# Side-chain requirements of a minibinder for the *Rothia* DNA polymerase III epsilon subunit

The target is the epsilon subunit of DNA polymerase III from *Rothia*, or possibly one domain of it. In bacteria, epsilon is the proofreading exonuclease of the replicative polymerase. The binding site spans a helix face, the edge of a β-sheet and a nearby loop.

Target sequence: MSWIDAPRATFDLETTGVDVTTARIVTASLLLLNPDGSVQRAGEWLANPGIEIPEGAASVHGITTEYARSHGQPAQQVIWEVAGAIGSLFLDGIPVIAFNAAYDFSVLHHEMLRYNIAHGELPAGHILDPYVIHKHVIPRKRGNRKLETLTAEHGVVLENAHTSKADALAAERLLVKLAERFPEIATDAAALHTHQVQWSLDQARDFQDWLRTKPGKENEVIDGRWPIRR

Starting binder, 83 residues: VRSINFWRDEDDFMALLRWFRRFLSKAKKRGDDEITDEAIQSLLYFLRILAARAASSGRDRVRAIARKLIRELLRLRERRRRR

Modelled complex:
Amino acid sequence: MSWIDAPRATFDLETTGVDVTTARIVTASLLLLNPDGSVQRAGEWLANPGIEIPEGAASVHGITTEYARSHGQPAQQVIWEVAGAIGSLFLDGIPVIAFNAAYDFSVLHHEMLRYNIAHGELPAGHILDPYVIHKHVIPRKRGNRKLETLTAEHGVVLENAHTSKADALAAERLLVKLAERFPEIATDAAALHTHQVQWSLDQARDFQDWLRTKPGKENEVIDGRWPIRR
Amino acid sequence: VRSINFWRDEDDFMALLRWFRRFLSKAKKRGDDEITDEAIQSLLYFLRILAARAASSGRDRVRAIARKLIRELLRLRERRRRR
């Protein structure tokens, strides 16, 4: 059965920074979707990360250190709830969509380690990453592959797109548009997950090779591990 | 949804408890050393929150199973402290 004809979830994080080993979760959005793409269930979390949220991160997601301290739930509780929600979806055979999933799942992995949750390991499950998939089916693209750029290019239109869950929905809507254009990705979620592991490695190698042709970047390393960089 | 939420369906709580049982089952089969004291404490932390939330929402089945898992974890921790 194709993932597009089945229930699926979509997941987005906002954090304190780009280093997956030190970043703390500030917000999480997890939406369970019906086969027709309508929202069956929504979960949204705000954590108090217990550290300062740098101005750079706050300027992107709008959550200040003071706001998170005043309104966020304890970080350990949030990480347990998010890991538990995703873990239960995986146990039910429901795939999770996340744009640039290696970032989000690596941050979650390191947060789980930080709070001693299941030794950092979720139950076995399948992840679908519109960034990796887009780069595979459209390898030659002018401009960036940011979510907002790709959604605009592929005709993703979101009603009520001003909520924190909008990015999570946009990622799923983008993947549906890609499957309409490239039917080969409308396959079994387990098979598509396995393909992405290799696609991410190939993409990272190709990007690393390209960077190494540039002055001052001859020794650049691009980490292609997917969906988790342990 | 702007408010802080989590899964609220009884089936979601039951799936979560199923994951915890599988985690503990693997630890028992491979020996008590497969799970650390820190992991036991972290799971106890969350199970107490889950049990309290289940009690306040009238979810007696979820509460009972969470409390059973808490007792199982406390027994496991006691065995690890003995030799």

Two binder helices cover the target helix bearing Trp80 and Gly84 and the target loop from Asn116 to Pro123, while the binder's N-terminal loop lies near target Arg41 and Trp45. Every structure and binding effect here comes from computational prediction rather than measurement. Each variant carries several swaps in the binder and is compared with the reference, the best design so far.

## 1. Binder positions 12 and 45

The first variant combines p.Asp12Tyr and p.Tyr45Gln. Asp12, in the first helix, forms a salt bridge with target Arg41; Tyr45, in the second, lies against target Gln76 and Gln77.

The modelled interaction gets weaker. Tyr12 trades the bridge for target Leu32 and Leu89, Gln45 hydrogen-bonds to target Gln76, and binder Ile49 leaves target Gln77. Reduced packing around these glutamines may contribute.

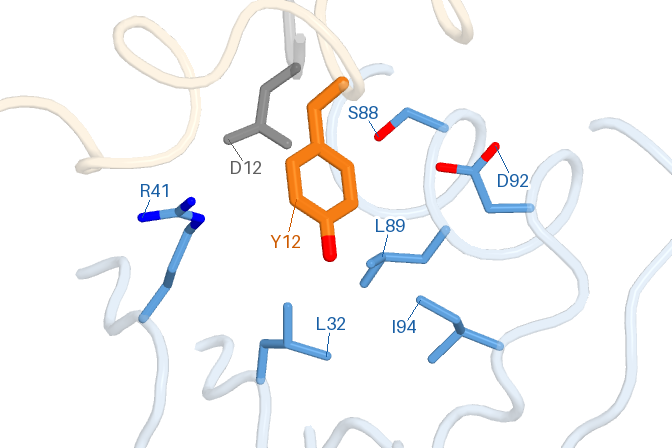
The p.Asp12Tyr swap near target Leu32, Arg41 and Leu89, with the old side chain gray, the new one orange and target residues blue. Dashes in these pictures mark polar contacts in a single prediction; some don't hold up in repeat predictions, and the text doesn't count them.

## 2. Binder positions 1 and 6

Both p.Val1Asp and p.Phe6Leu fall in the N-terminal loop, where Val1 grazes target Glu44 and Phe6 rests on target Trp45.

Predicted binding is essentially unchanged. Asp1 finds no lasting partner, while Leu6 settles against target Arg41 and Ala42, suggesting an adaptable loop.

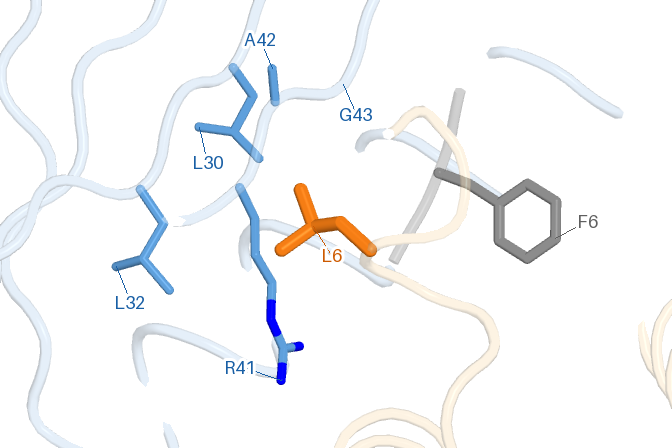
The p.Phe6Leu swap beside target Arg41 and Ala42, with the old binder superposed on the new pose.

## 3. Binder positions 4, 7 and 20

This variant carries p.Ile4Glu, p.Trp7Glu and p.Phe20Ile. Ile4 skims target Glu44 and Trp45, Trp7 covers target Ala85, and Phe20 meets target Trp80.

The combination is strongly disfavored by the calculation, which cannot place the binder reliably. Putting charges at nonpolar loop positions and removing a ring beside target Trp80 are both plausible causes.

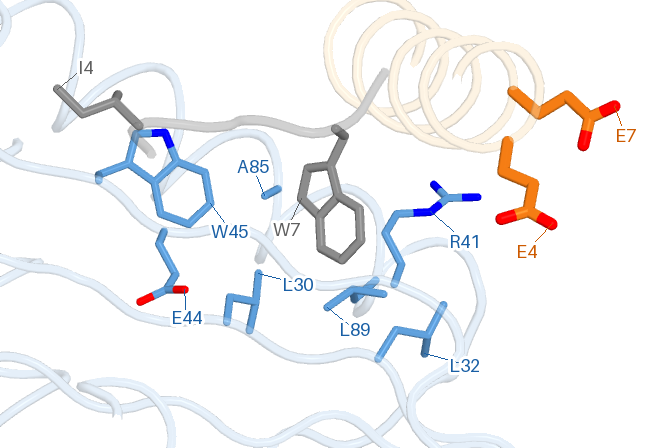
The p.Trp7Glu and p.Ile4Glu swaps near target Glu44, Trp45 and Ala85, with the variant superposed on the earlier pose.

## 4. Binder positions 1 and 7

Here p.Val1Phe replaces the valine at the fringe of target Glu44, and p.Trp7Phe the indole over target Ala85.

The variant is predicted to bind better and becomes the reference. Phe1 spreads across target Thr27, Glu44, Trp45 and Leu46, while Phe7 covers target Gly84 and Ala85. Flat rings probably help seat the loop, although neither swap can be credited alone.

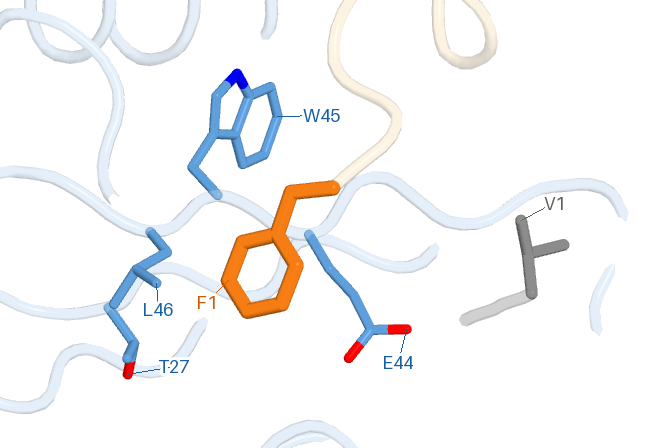
The p.Val1Phe swap among target Thr27, Glu44, Trp45 and Leu46, with the old binder superposed on the new pose.

## 5. Binder positions 6, 34 and 35

The swaps are p.Phe6Asp, p.Glu34Ala and p.Ile35Val. Phe6 now occupies a broad target patch including Leu30, Leu32, Arg41, Ala85 and Leu89. Between the helices, Glu34 brushes target His119 and Ile35 leans on it.

The calculation shows no clear preference. Asp6 makes a backbone hydrogen bond with target Ala42, and Ala34 one with target His119, which Val35 scarcely reaches. Binder Phe7 extends to target Leu30 and Leu32, perhaps compensating for the missing ring.

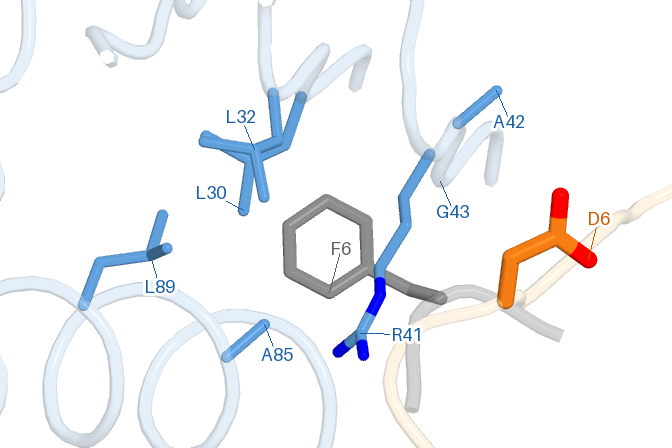
The p.Phe6Asp swap near target Leu30, Arg41 and Ala42.

## 6. Binder positions 1 and 45

With p.Phe1Trp, the ring on target Thr27 and residues 44–46 grows; with p.Tyr45Gln, the ring against target Gln76, Gln77 and Trp80 is removed.

The pair is computed to be highly unfavorable. Trp1 reaches target Tyr67 but leaves Glu44 and Trp45, and Gln45 retains only a hydrogen bond to target Gln76. Both variants containing Gln45 fare poorly, casting suspicion on it without isolating it.

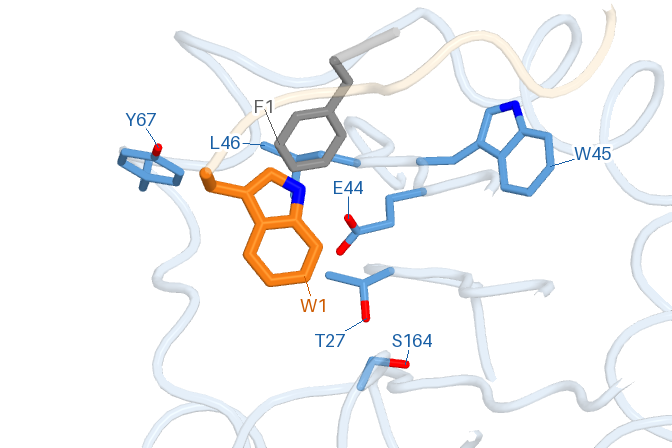
The p.Phe1Trp swap near target Thr27, Leu46 and Tyr67, with the old binder superposed on the new pose.

## 7. Binder positions 38 and 43

In the second helix, p.Glu38Ala and p.Leu43Ala shorten side chains touching target Asn116 and Trp80, respectively.

The modelled interaction holds steady. Each alanine keeps its predecessor's partner, so the outer atoms of these side chains appear dispensable here.

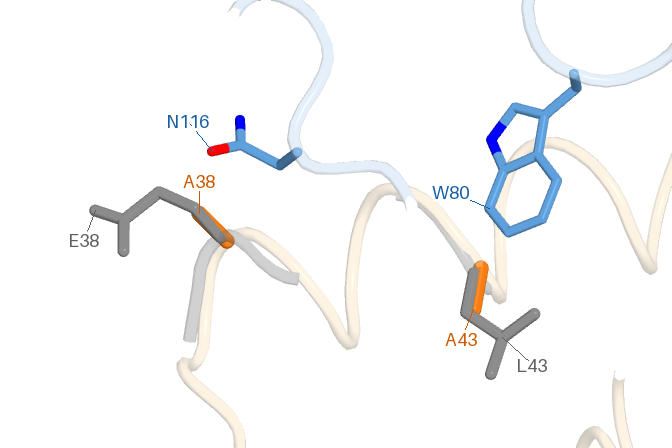
The p.Glu38Ala and p.Leu43Ala swaps beside target Asn116 and Trp80.

## 8. Binder positions 16, 19 and 43

This variant joins p.Leu16Ala, p.Trp19Phe and p.Leu43Met. Leu16 covers target Gly84, Leu43 adjoins target Trp80, and Trp19 spans target Ala83, Gly84, Leu91, Ala118, Leu122 and Pro123.

Predicted binding is much worse. Ala16 hardly reaches the target, Phe19 loses target Leu91 and Ala118, and Met43 stays on target Trp80. Glycine leaves room that a partner must fill, and the smaller residues at 16 and 19 probably fill it poorly.

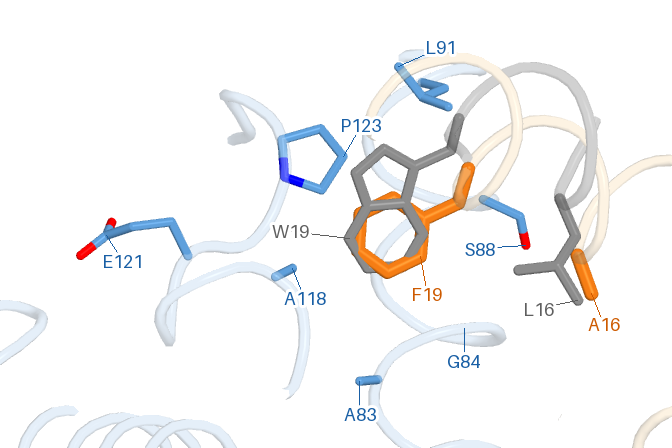
The p.Trp19Phe and p.Leu16Ala swaps near target Gly84, Leu91 and Ala118.

## 9. Binder positions 12 and 53

The swaps p.Asp12Tyr and p.Arg53Asn replace residues salt-bridged to target Arg41 and Glu81, respectively.

The variant is computed to be roughly neutral. Tyr12 nestles against target Leu32, Arg41 and Leu89, whereas Asn53 has no stable partner. The bridges may be worth little, or the tyrosine's packing may offset their loss.

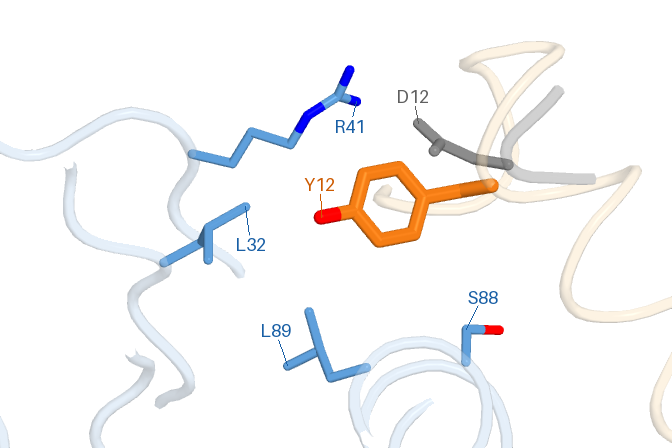
The p.Asp12Tyr swap among target Leu32, Arg41 and Leu89.

## 10. Binder positions 5, 43 and 53

Here p.Asn5Asp alters a loop residue with no regular partner, p.Leu43Ala trims the neighbor of target Trp80, and p.Arg53Ile replaces the partner of target Glu81.

The calculation disfavors this set. Ala43 still meets target Trp80, Asp5 and Ile53 remain unengaged, and binder Phe23 leaves target His119. Ala43 and loss of the bridge were each tolerated earlier, so the contacts offer no clear explanation.

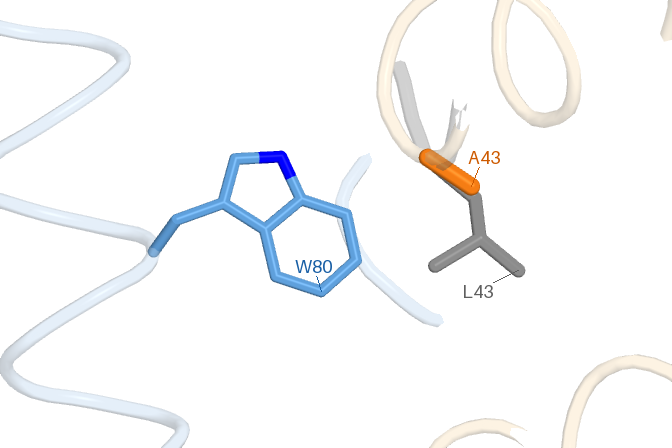
The p.Leu43Ala swap next to target Trp80.

## 11. Binder positions 22 and 38

Arg22 lies along target Leu91 and Glu38 along target Asn116; the swaps are p.Arg22Ile and p.Glu38Leu.

The modelled interaction gets far weaker. Leu38 keeps its partner, but Ile22 disengages, and binder Phe1 and Ile35 lose contacts. Isoleucine may be too short to replace arginine's long aliphatic stem, though this hardly accounts for so large a drop.

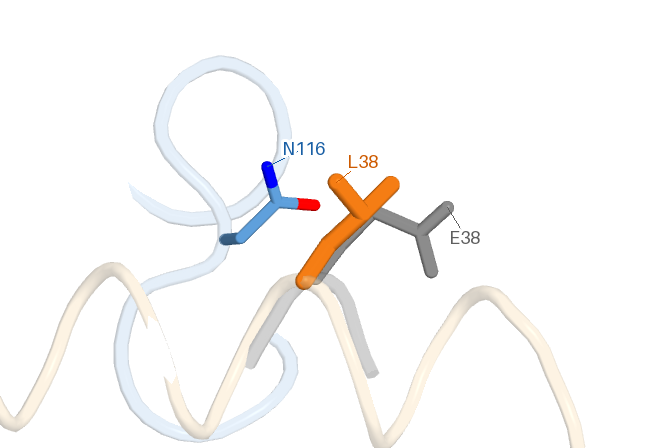
The p.Glu38Leu swap beside target Asn116.

## 12. Binder positions 8, 42 and 53

This variant combines p.Arg8Gln, p.Ser42His and p.Arg53Tyr. Arg8 sits near the like charge of target Arg41, and Arg53 pairs with target Glu81. Ser42 hydrogen-bonds to target Gln76, Trp80 and the Tyr115 backbone.

It is predicted to bind far worse, and no dependable arrangement of the complex emerges. Histidine is a likely cause, since its ring could crowd a polar niche suited to a small hydroxyl.

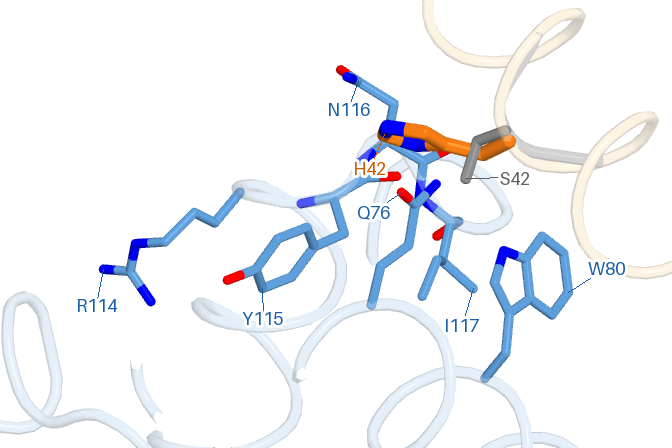
The p.Ser42His swap among target Gln76, Trp80 and Tyr115, with the variant superposed on the earlier pose.

## 13. Binder positions 6 and 45

The swap p.Phe6Trp enlarges the ring on the target's Leu30–Leu89 patch, while p.Tyr45Asn removes the one against target Gln76, Gln77 and Trp80.

Computed binding stays about level. Trp6 adds target Leu31 and Trp45 to its contacts, and Asn45 disengages. Gains in the loop may balance that loss; either way, a ring at binder position 45 is not indispensable.

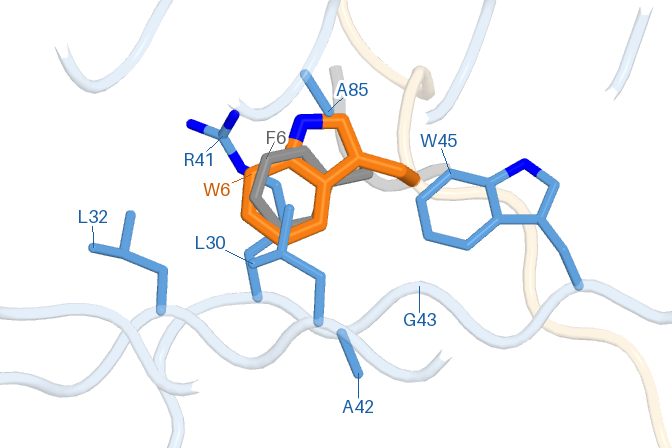
The p.Phe6Trp swap near target Leu30, Leu32 and Trp45.

## 14. Binder positions 20 and 38

With p.Phe20Tyr, the ring against target Trp80 gains a hydroxyl; p.Glu38Asp shortens the acid touching target Asn116.

These modest changes are computed to be very unfavorable. Both residues keep their partners, and binder Ile35 leaves target His119. The contacts explain little, but burying a hydroxyl could be costly, as could aspartate's low helix propensity.

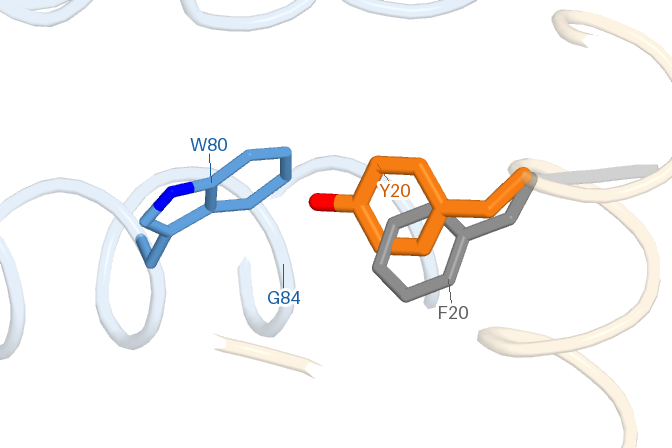
The p.Phe20Tyr swap near target Trp80 and Gly84.

## 15. Binder positions 2, 39 and 42

The swaps are p.Arg2His, p.Ala39Val and p.Ser42Thr. Arg2 just reaches target Glu44, Ala39 touches target His119, and Ser42 donates and accepts hydrogen bonds around target Trp80.

The calculation heavily disfavors the variant and leaves its placement uncertain. Threonine preserves the hydroxyl, but its extra methyl may not fit. Valine and threonine are also β-branched, which could strain the helix.

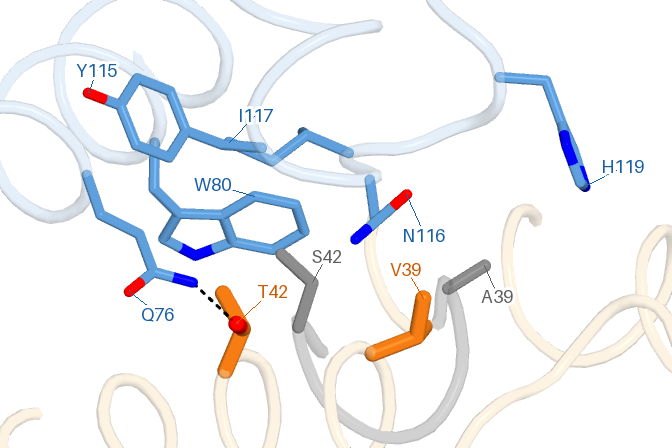
The p.Ser42Thr and p.Ala39Val swaps near target Gln76, Trp80 and His119.

## 16. Binder positions 6, 39 and 46

This variant carries p.Phe6Gly, p.Ala39Ser and p.Phe46Met. Phe6 covers the patch around target Leu30, Ala39 meets target His119, and Phe46 lies on target Trp80 and Glu81.

Predicted binding gets weaker, and the binder shifts. Gly6 keeps only a backbone hydrogen bond to target Arg41, Ser39 leaves target His119, and Met46 retains its partners. Binder Phe1 slips off target residues 44–46, possibly because glycine loosens the loop.

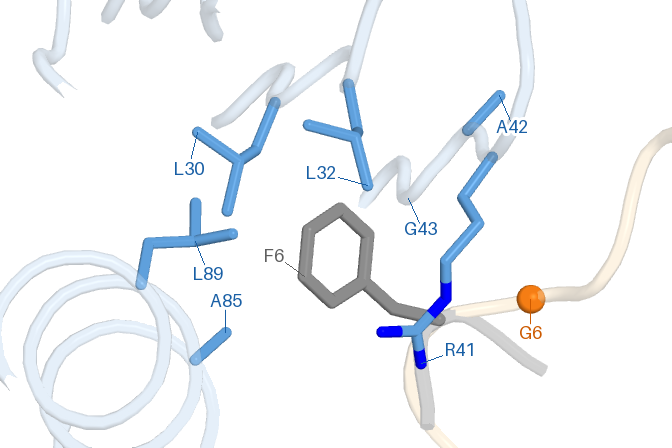
The p.Phe6Gly swap near target Leu30, Arg41 and Leu89.

## 17. Binder positions 15, 23 and 39

Here p.Ala15Gly, p.Phe23Met and p.Ala39Phe come together. Ala15 grazes target Leu91, Phe23 contacts target Ala118 and His119, and Ala39 also touches target His119.

The modelled interaction gets stronger, and this variant becomes the reference. Met23 lies against target Trp80 and Ala118, Phe39 meets target His119, and Gly15 skims target Ser88. Flexible methionine may make room for the new ring, though no swap is tested alone. Binder Ile35 again leaves target His119, so that loss probably does not explain earlier declines.

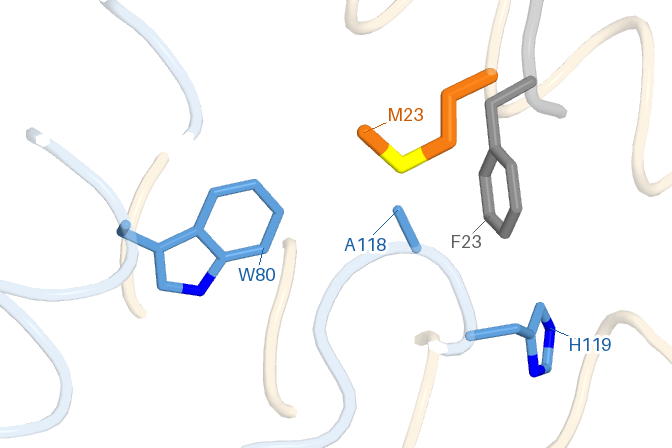
The p.Phe23Met swap among target Trp80, Ala118 and His119.

## 18. Binder positions 18 and 43

The swaps are p.Arg18Val and p.Leu43Arg. Arg18 forms a salt bridge with target Asp92 and a hydrogen bond to the target's Leu91 backbone, while Leu43 adjoins target Trp80.

The pair is predicted to bind much worse, with no trustworthy binding mode. Valine cannot make arginine's polar bonds, and Arg43 would bring a charge into a nonpolar cluster; either could be responsible.

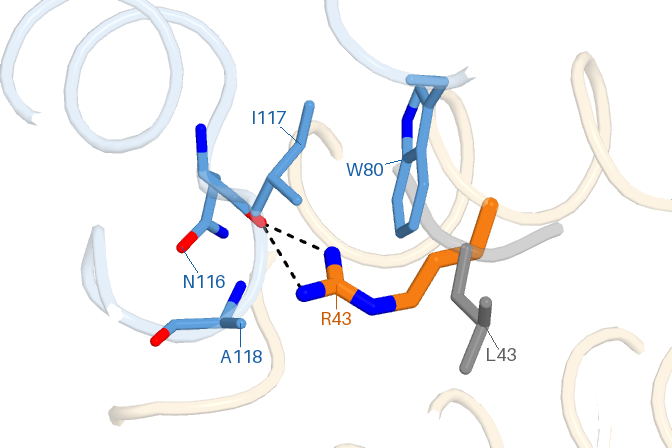
The p.Leu43Arg swap near target Trp80 and Ala118, with Asn116 and Ile117 also drawn.

## The resulting design and what the target favors

The best design overall is variant 17, carrying p.Val1Phe, p.Trp7Phe, p.Ala15Gly, p.Phe23Met and p.Ala39Phe. It is predicted to bind far better than the starting binder, with a confidently modelled interface.

Final binder: FRSINFFRDEDDFMGLLRWFRRMLSKAKKRGDDEITDEFIQSLLYFLRILAARAASSGRDRVRAIARKLIRELLRLRERRRRR

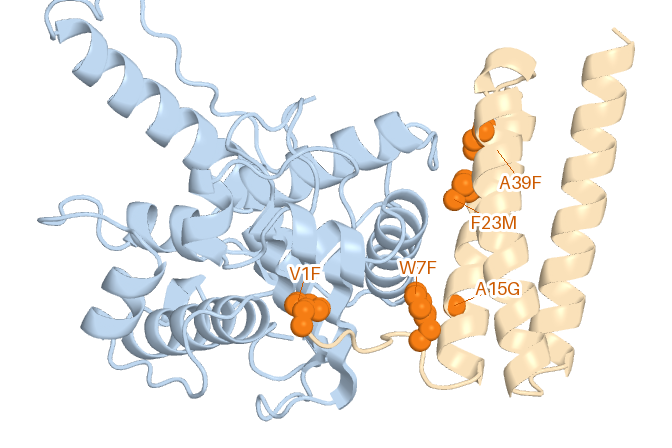
The final complex, with the target pale blue, the binder pale orange and side chains differing from the start as orange spheres.

The predictions favor nonpolar coverage of target Trp80 and Gly84, supplied by binder Leu16, Trp19, Phe20, Met23 and Phe46, with Phe39 against target His119. They also favor phenylalanines at binder positions 1 and 7, over the target's sheet edge and Ala85. The polar contacts most worth preserving appear to be binder Ser42 in its niche beside target Trp80 and binder Arg18 opposite target Asp92. Binder position 6 accepts varied side chains, and the bridges from positions 12 and 53 seem replaceable.

Because swaps come in groups, the cautions are inferences. The calculations disfavor variants that enlarge binder position 42, shrink 16 and 19, replace Phe20 or Arg22, put acids at 4 and 7, or introduce glycine at 6, leucine or aspartate at 38, arginine at 43 or glutamine at 45.